# Designing an antibody Fv against a bacterial large polyvalent protein associated domain-containing protein

The target is a large polyvalent protein associated domain-containing protein from bacteria, possibly just one domain of it.

Target (residues unprefixed): MKDERGLYYHPFPQNTHVRMYVRETGEGTCFRLWNSDDPNLWEEHGWVSYDAIRQASAMYKGEGFNPNEAYDIEVARELLRKTS

Starting Fv (heavy chain H:, light chain L:, each numbered sequentially): VH: QVQLPESGPRLVKPSETLSLTCSVSGESVSNENVYWTWIRQHPGKGLEWIGNINYKGKTYYSPSLKTRLTISIDTSKNQFYLRLNSATAADTAVYYCARLWRKLFEGVILQKYLDVWGQGTTVTVSS VL: DIVMTQSPLSLPVTPGEPASISCRSSQSLLYIIPGIFLDWYLQKPGQSPQLLIYLVSVRASGVPDRFSGSGSGTYFTLKISRVEAEDVGVYYCMQSLSVPYTFGQGTKVEIK

The two are predicted to dock like this:
Amino acid sequence: MKDERGLYYHPFPQNTHVRMYVRETGEGTCFRLWNSDDPNLWEEHGWVSYDAIRQASAMYKGEGFNPNEAYDIEVARELLRKTS
Amino acid sequence: QVQLPESGPRLVKPSETLSLTCSVSGESVSNENVYWTWIRQHPGKGLEWIGNINYKGKTYYSPSLKTRLTISIDTSKNQFYLRLNSATAADTAVYYCARLWRKLFEGVILQKYLDVWGQGTTVTVSS
Amino acid sequence: DIVMTQSPLSLPVTPGEPASISCRSSQSLLYIIPGIFLDWYLQKPGQSPQLLIYLVSVRASGVPDRFSGSGSGTYFTLKISRVEAEDVGVYYCMQSLSVPYTFGQGTKVEIK
Repeated sequence: MKDERGLYYHPFPQNTHVRMYVRETGEGTCFRLWNSDDPNLWEEHGWVSYDAIRQASAMYKGEGFNPNEAYDIEVARELLRKTS
Repeated sequence: QVQLPESGPRLVKPSETLSLTCSVSGESVSNENVYWTWIRQHPGKGLEWIGNINYKGKTYYSPSLKTRLTISIDTSKNQFYLRLNSATAADTAVYYCARLWRKLFEGVILQKYLDVWGQGTTVTVSS
Repeated sequence: DIVMTQSPLSLPVTPGEPASISCRSSQSLLYIIPGIFLDWYLQKPGQSPQLLIYLVSVRASGVPDRFSGSGSGTYFTLKISRVEAEDVGVYYCMQSLSVPYTFGQGTKVEIK
């Protein structure tokens, strides 16, 4: 899917207010979260690379970091492939 | 030891501006891992986040206060400030400054919490 | 805005016994960003709030191991395995996932 912010998918299909935007950079596939109910989320959370997300998962001390639930690398790569 | 004393007038008349200063000691306000924060507590009530600012002047404000609210920082004085215009009795509270620690790894937020608090200053808005 | 709702609001305890405080969010804290930014703070009588727990379950420096946190999604719990007299005060949960950051109403823990 695509809008003025770029290519995106719904990381939680039953909640279309949440969008995960994707882009390809020199640092690899990058993600940025957006929520129509929280417009400040976009500004507070910038673009992050998939490698940064994977490394960060080992650095959290707490519970509940589930990168695979929201950061779907296979969906992101397919979206980027279709539009290249 | 990081300390965050609040200062300013304890009595403010309705319609006037509530102005407070937080004087940061024990570290520089120019810490890139910190958002300097204002929080208030109404009499007999819980805590309300007001807003924050980093050393480059980036602000986030509570939407309910945003139209009356200005938070600013002076790195040369190692201070940050709260201004709340058009004060009403509903603004009577204990006001705290606090340090929001915000650690990133390559854009991913690893830590975000309020680890240092000032002692609080009571501001009364009354005629 | 994410509303945080605590239960109970008042918790009289006997020293040496366990205590449990719950906090519920109006939206899941799990799916918005990769971490769960849910904290617990204690405000002892006449004092400023102090950080107890961040990221649901991580104890802040100097916090005794009788304090533990757990939960996910919309439901979170703070437990005190054996309450001591110094543990009295008001406990707040807080989310810092999205602006405005919001606190629960507070749970007053007191010796009965």

Nothing here is measured in a lab: the structures are computed, and every effect is judged from the predicted interface.

## CDR-L3 and the CDR-H3 loop

The first design changes L:tyrosine 101 to glutamine in CDR-L3, where the tyrosine hydrogen-bonds to target Glu44. Modeling suggests that the binder retains its affinity. The glutamine finds no stable partner, so that bond seems dispensable, perhaps because H:Arg102 and H:Lys112 also engage Glu44. The starting sequence remains the baseline.

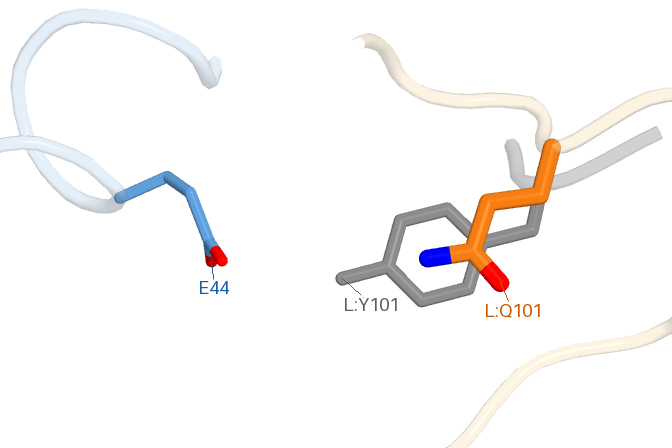
L:tyrosine 101 to glutamine beside target Glu44, with the old side chain gray, the new one orange and target residues blue. Each close-up shows one of several predicted models, with close polar atoms joined by dashes; the discussion ignores those that don't recur across predictions.

Next is H:leucine 110 to glycine in CDR-H3. The leucine rests against Ala56, Met59 and Tyr60 on the target. The modeled complex suggests much looser binding, and no reliable binding arrangement emerges. Glycine probably leaves this hydrophobic patch uncovered and makes the loop floppier.

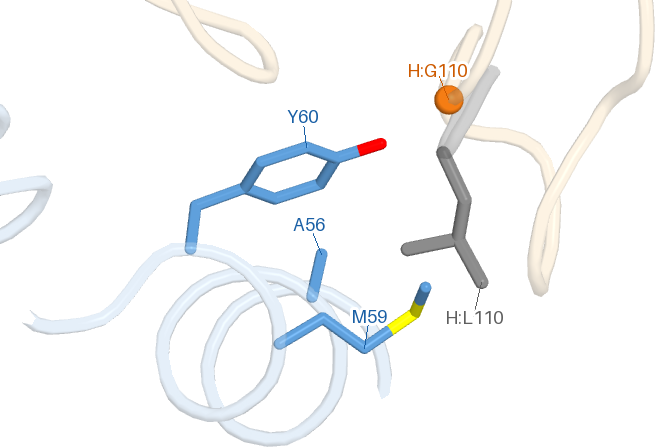
H:leucine 110 to glycine, with target Ala56, Met59 and Tyr60.

H:Ile109, next door, contacts target His45. For H:isoleucine 109 to tyrosine, the model expects binding to fall. The binder shifts and the new ring meets target Tyr60. H:Arg102 gains salt bridges to Asp38 and Glu44, but H:Phe105 leaves Gln55, Ala56 and Met59. The larger ring likely cannot fit without disturbing the loop's packing.

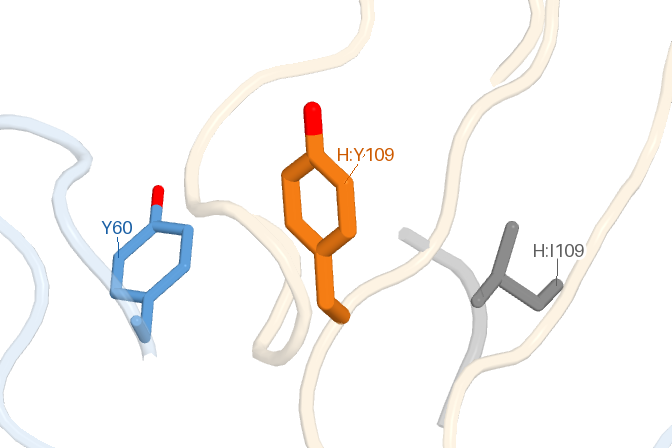
H:isoleucine 109 to tyrosine near target Tyr60, with the old binder overlaid on the new pose.

Another design takes H:glycine 107 to proline, where the glycine only grazes target Val48. Modeling suggests a large loss of affinity, and the Fv cannot be placed with confidence. The loop may need glycine's backbone freedom or its small size. The baseline is still the starting sequence.

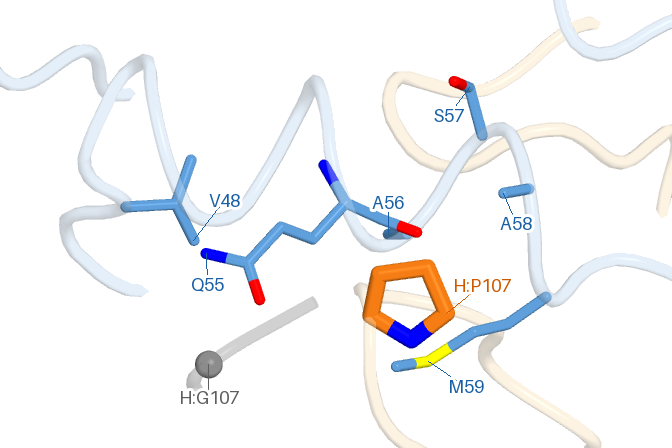
H:glycine 107 to proline, overlaid on the earlier pose, with target Val48 and Gln55 through Met59.

## The light-chain loops

In CDR-L3, L:Ser98 sits against target Asp38 and hydrogen-bonds to it. The modeled complex suggests that L:serine 98 to threonine does not change binding. Threonine keeps the hydroxyl and both interactions, and its extra methyl apparently adds nothing, so serine stays.

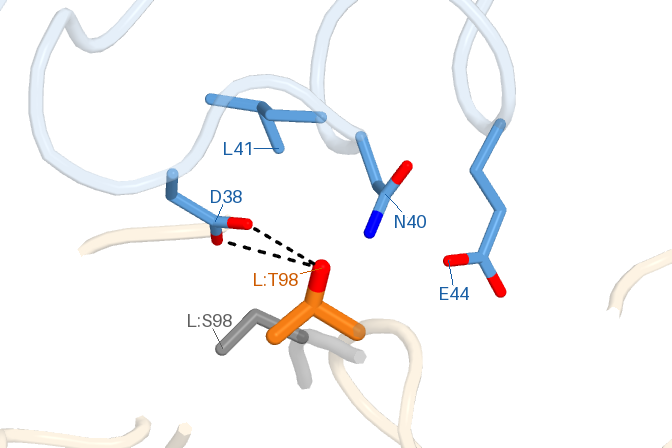
L:serine 98 to threonine, with target Asp38, Asn40, Leu41 and Glu44.

CDR-L1's L:Leu30 makes marginal contact with target Glu69. For L:leucine 30 to arginine, the model expects binding to rise. The arginine forms a salt bridge with Glu69, while L:Ile32 picks up Leu33 and L:Tyr31 loses Val18. A positive charge plausibly suits this acidic neighbor better than a hydrocarbon does. This becomes the baseline.

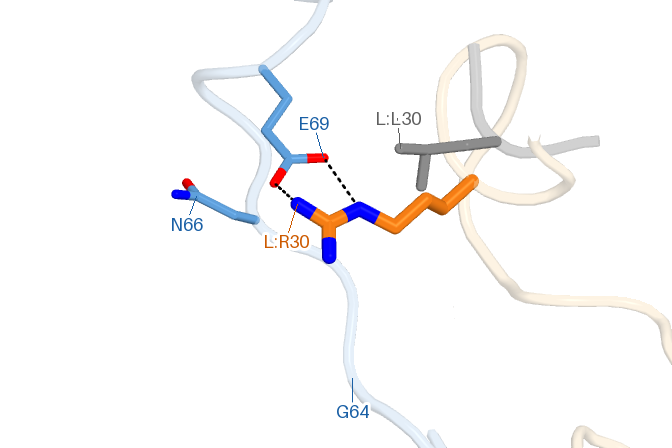
L:leucine 30 to arginine, with target Gly64, Asn66 and Glu69.

In CDR-L2, the substitution is L:serine 57 to arginine, where the serine brushes target Gly62 and Glu63. Modeling suggests that affinity stays about level. The arginine only skims Lys61, Gly62 and Glu63 and forms no salt bridge, so a nearby acid is evidently not enough. It is not kept.

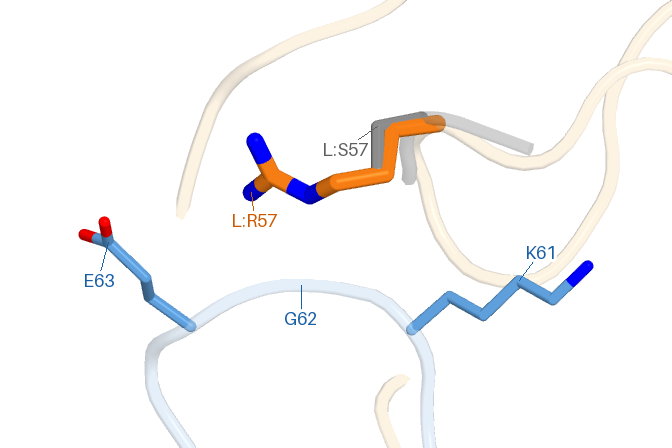
L:serine 57 to arginine, with target Lys61, Gly62 and Glu63.

## The target's Ala52–Met59 helix and its surroundings

One design pairs H:phenylalanine 105 to methionine with H:leucine 110 to methionine. The phenylalanine covers target Gln55, Ala56 and Met59, and the leucine covers Ala56, Met59 and Tyr60. The modeled complex suggests far weaker binding. The binder moves, leaving H:Met105 without a lasting contact and H:Met110 just reaching Leu41 and Glu44. Flexible methionines may fit this helix poorly, though their effects cannot be separated.

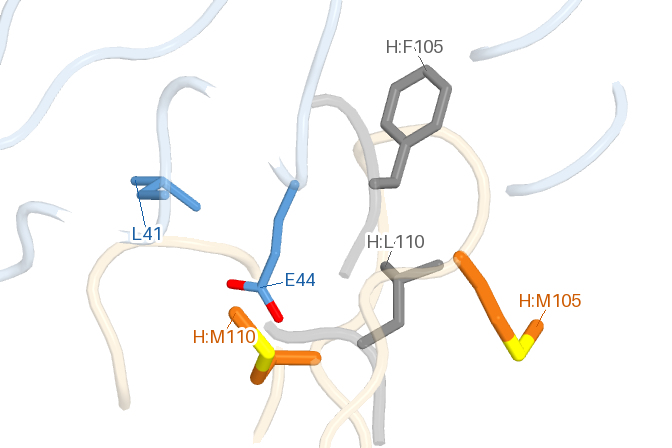
Both methionine substitutions, at H:105 and H:110, with target Leu41 and Glu44 and the old binder overlaid on the new pose.

The next combines H:tyrosine 60 to arginine with H:valine 108 to leucine. This CDR-H2 tyrosine lies against target Asn40 and Glu44 and hydrogen-bonds to the Glu44 backbone. The valine nestles among Val48, Ala52, Ile53 and Ala56. The model expects binding to fall sharply and offers no dependable complex. Leucine might crowd the valine's site, but either substitution could be responsible.

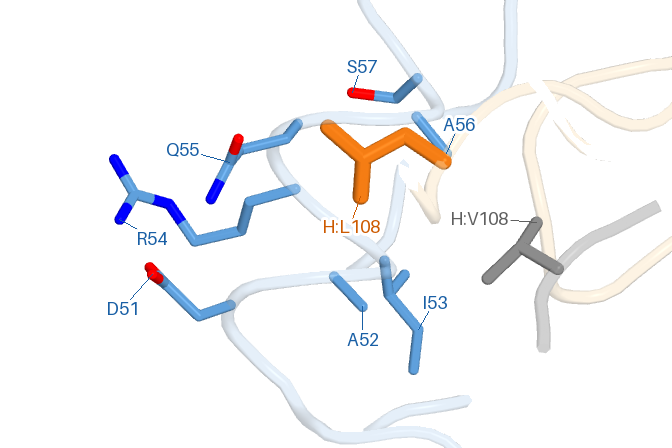
H:valine 108 to leucine, overlaid on the earlier pose, with target Asp51 through Ser57.

H:valine 108 to threonine alters that same hydrophobic contact on its own. Modeling suggests that the binder loses much of its affinity, again with no trustworthy placement. Threonine has nearly valine's shape, so the likely cost is burying a hydroxyl among nonpolar side chains.

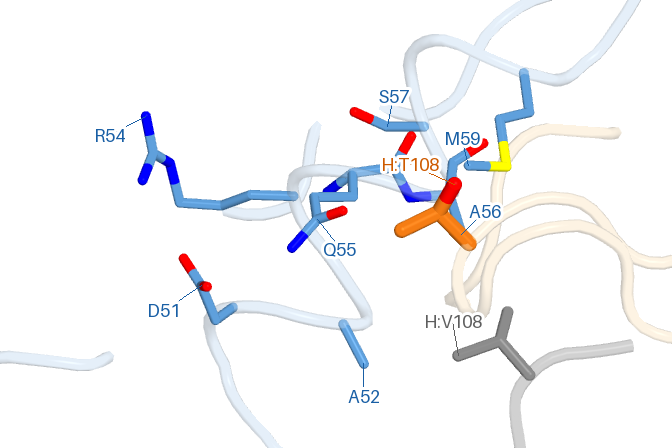
H:valine 108 to threonine, overlaid on the earlier pose, with target residues including Ala52, Ala56 and Met59.

On the light chain, L:glycine 35 to isoleucine comes with L:leucine 55 to tyrosine. The glycine lightly touches target Tyr60 and Phe65, and the leucine leans on Tyr60. The modeled complex suggests looser binding. L:Ile35 now packs against Tyr60 while L:Tyr55 hardly reaches it, the binder shifts, and the L:Arg30 salt bridge is lost. Two larger residues may be too much around one target ring.

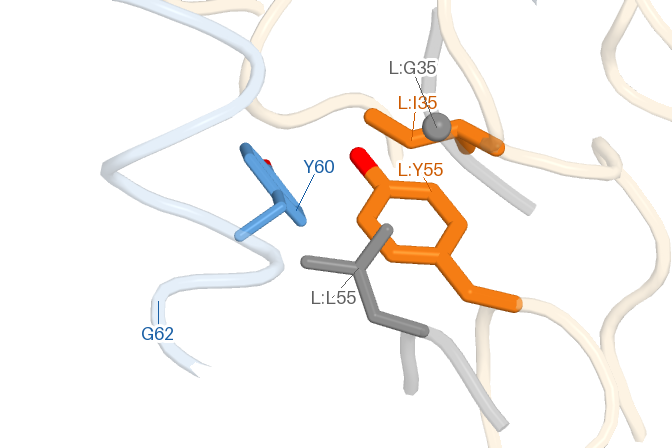
L:glycine 35 to isoleucine and L:leucine 55 to tyrosine, with target Tyr60 and Gly62.

H:phenylalanine 105 to leucine replaces just the ring lying across Gln55, Ala56 and Met59. Here the model expects a steep fall in binding. Leucine holds no consistent contact, the binder repositions, and H:Val108 leaves Val48. Together with the methionine design, this suggests that the site needs a broad, flat ring, and that hydrophobicity alone is insufficient.

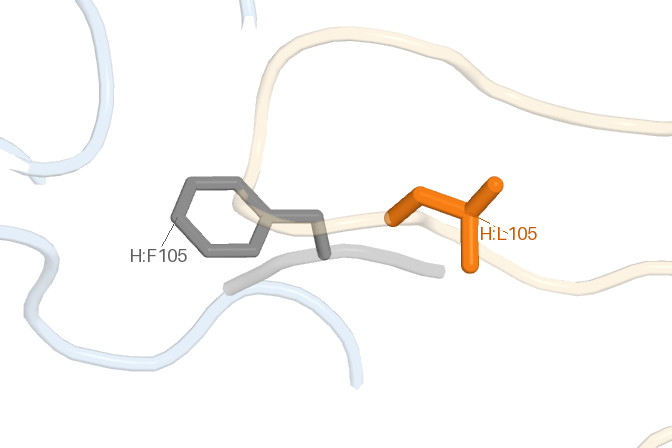
H:phenylalanine 105 to leucine, with the old binder overlaid on the new pose and no target residue close enough to draw.

Then comes L:glycine 35 to methionine with L:serine 98 to lysine. The glycine sits at the edge of target Tyr60 and Phe65, and the serine hydrogen-bonds to Asp38. Modeling suggests a large drop in affinity. The lysine touches Asp38 without that bond. The methionine reaches Ala56 and Tyr60, while H:Phe105 loses Ala56 and H:Ile109 loses its backbone bond to Tyr60. The methionine may be competing with CDR-H3 for space, though the lysine could also contribute. The baseline still carries only L:Arg30.

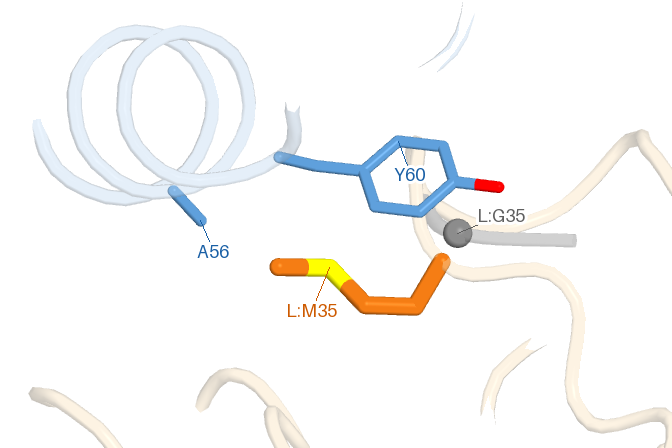
L:glycine 35 to methionine, with target Ala56 and Tyr60.

## CDR-L1, CDR-H2 and the interface rim

The next substitution is L:tyrosine 31 to phenylalanine, at a residue with no persistent target contact in the baseline. The modeled complex suggests essentially unchanged binding. The ring settles against target Leu33 and Leu41, but L:Arg30 loses Glu69 and L:Pro34 loses Tyr71. The gains and losses may cancel, and tyrosine stays.

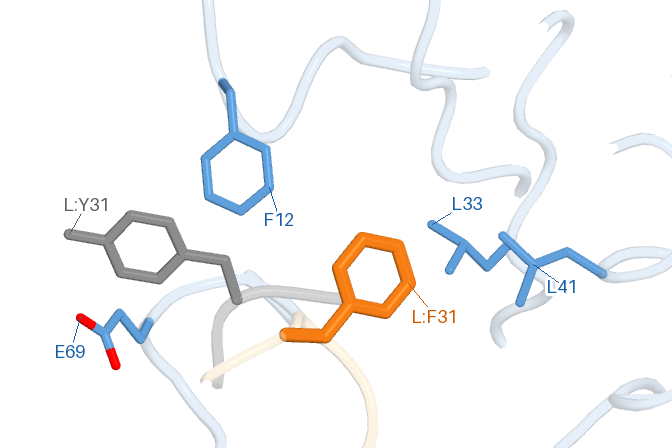
L:tyrosine 31 to phenylalanine, with target Phe12, Leu33, Leu41 and Glu69.

Back in CDR-H3, H:glycine 107 to arginine replaces the residue that skims Val48. The model expects binding to fall greatly and finds no convincing arrangement. Since proline fares similarly, the loop probably needs a glycine-friendly turn here or has no room for a side chain.

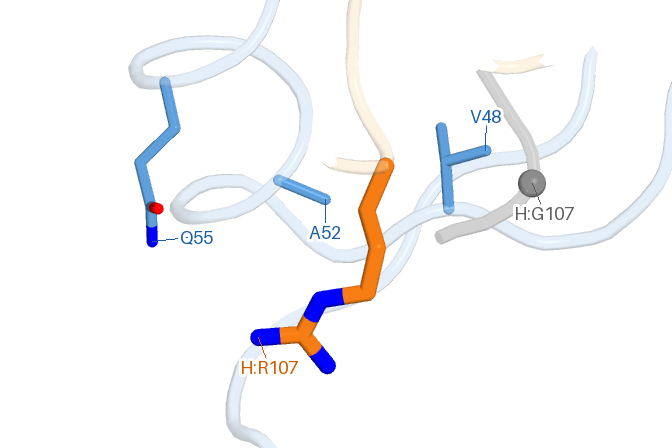
H:glycine 107 to arginine, overlaid on the earlier pose, with target Val48, Ala52 and Gln55.

H:tyrosine 60 to histidine revisits the ring that contacts Asn40 and Glu44 and bonds to the latter's backbone. Modeling suggests that affinity is retained. Histidine keeps only a faint contact with Asn40, so the tyrosine's interactions appear nonessential. The baseline is unchanged.

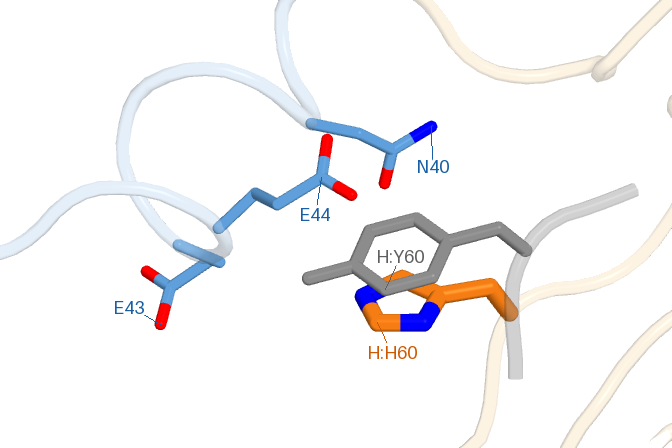
H:tyrosine 60 to histidine, with target Asn40, Glu43 and Glu44.

H:Glu106 in CDR-H3 rests on target Ala52. The modeled complex suggests that H:glutamate 106 to arginine tightens binding. Arginine keeps Ala52 and adds a hydrogen bond to Ser49 and a salt bridge to Asp51, although H:Val108 loses Ile53. Reversing the charge likely turns repulsion from Asp51 into attraction. The substitution joins L:Arg30 in the baseline.

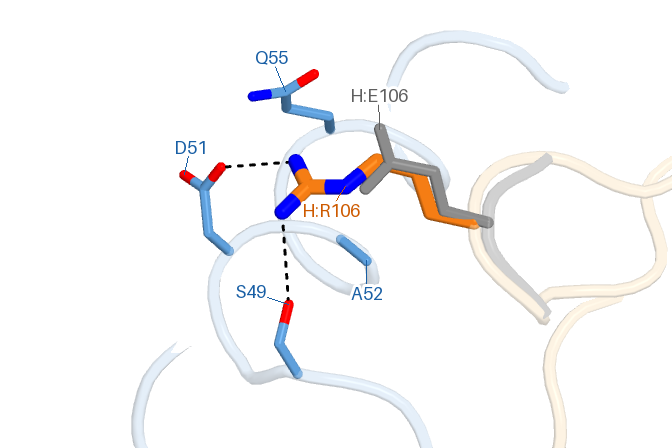
H:glutamate 106 to arginine, with target Ser49, Asp51, Ala52 and Gln55.

Another design pairs L:leucine 29 to tyrosine with L:leucine 97 to phenylalanine. L:Leu29 has no regular target contact, and L:Leu97 only brushes Leu41 and Glu44. The model expects binding to rise. L:Tyr29 packs against Asp38 and hydrogen-bonds to it, while L:Phe97 merely grazes Glu44. H:Val108 regains Ile53, and L:Tyr31 moves from Leu33, Asn35 and Leu41 to Phe12 and Glu69. The new Asp38 contact is a plausible reason, but neither substitution is tested alone. Both are kept.

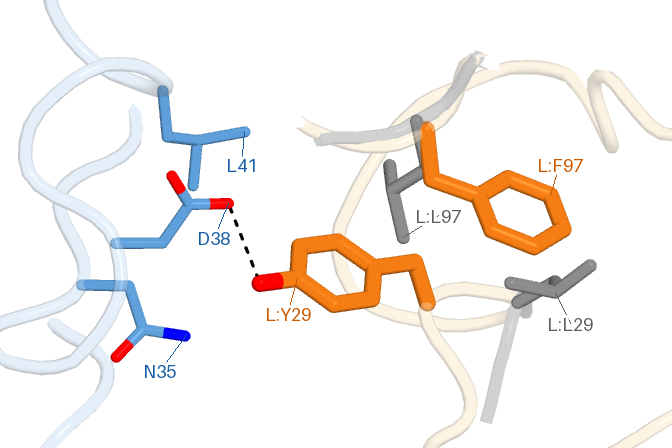
L:leucine 29 to tyrosine and L:leucine 97 to phenylalanine, with target Asn35, Asp38 and Leu41 and the old binder overlaid on the new pose.

## What the target wants from a binder

The best design overall carries H:Arg106, L:Tyr29, L:Arg30 and L:Phe97. Its interface is modeled with confidence, and it is predicted to bind far better than the starting Fv.

Its sequence: VH: QVQLPESGPRLVKPSETLSLTCSVSGESVSNENVYWTWIRQHPGKGLEWIGNINYKGKTYYSPSLKTRLTISIDTSKNQFYLRLNSATAADTAVYYCARLWRKLFRGVILQKYLDVWGQGTTVTVSS VL: DIVMTQSPLSLPVTPGEPASISCRSSQSYRYIIPGIFLDWYLQKPGQSPQLLIYLVSVRASGVPDRFSGSGSGTYFTLKISRVEAEDVGVYYCMQSFSVPYTFGQGTKVEIK

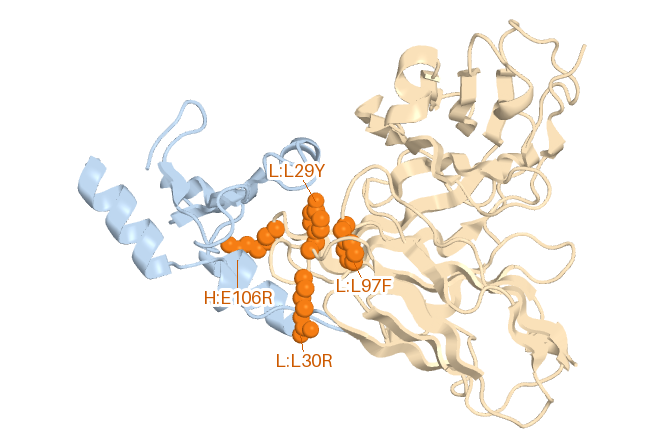
The whole final complex, with the target pale blue, the binder pale orange and side chains that differ from the start as orange spheres.

The predictions favor a closely fitted CDR-H3 against the target's hydrophobic surface from Val48 to Tyr60. That means an aromatic ring at H:Phe105, a nonpolar branched residue at H:Val108, aliphatic bulk at H:Ile109 and H:Leu110, and glycine at H:107.

Around this core, they favor partners for the target's acidic residues: H:Arg106 for Asp51, and hydroxyls from L:Tyr29 and L:Ser98 for Asp38. Arginine also helps at L:30, although its bridge to Glu69 is not a steady feature of the final model. H:Tyr60, L:Tyr31, L:Ser57 and L:Tyr101 each tolerate a substitution without predicted gain.

The predictions argue against removing the H:105 ring, stripping the H:110 side chain, making H:108 polar, putting a large ring at H:109 or replacing H:Gly107. Bulk at L:Gly35 also looks risky, though it appears only in paired substitutions.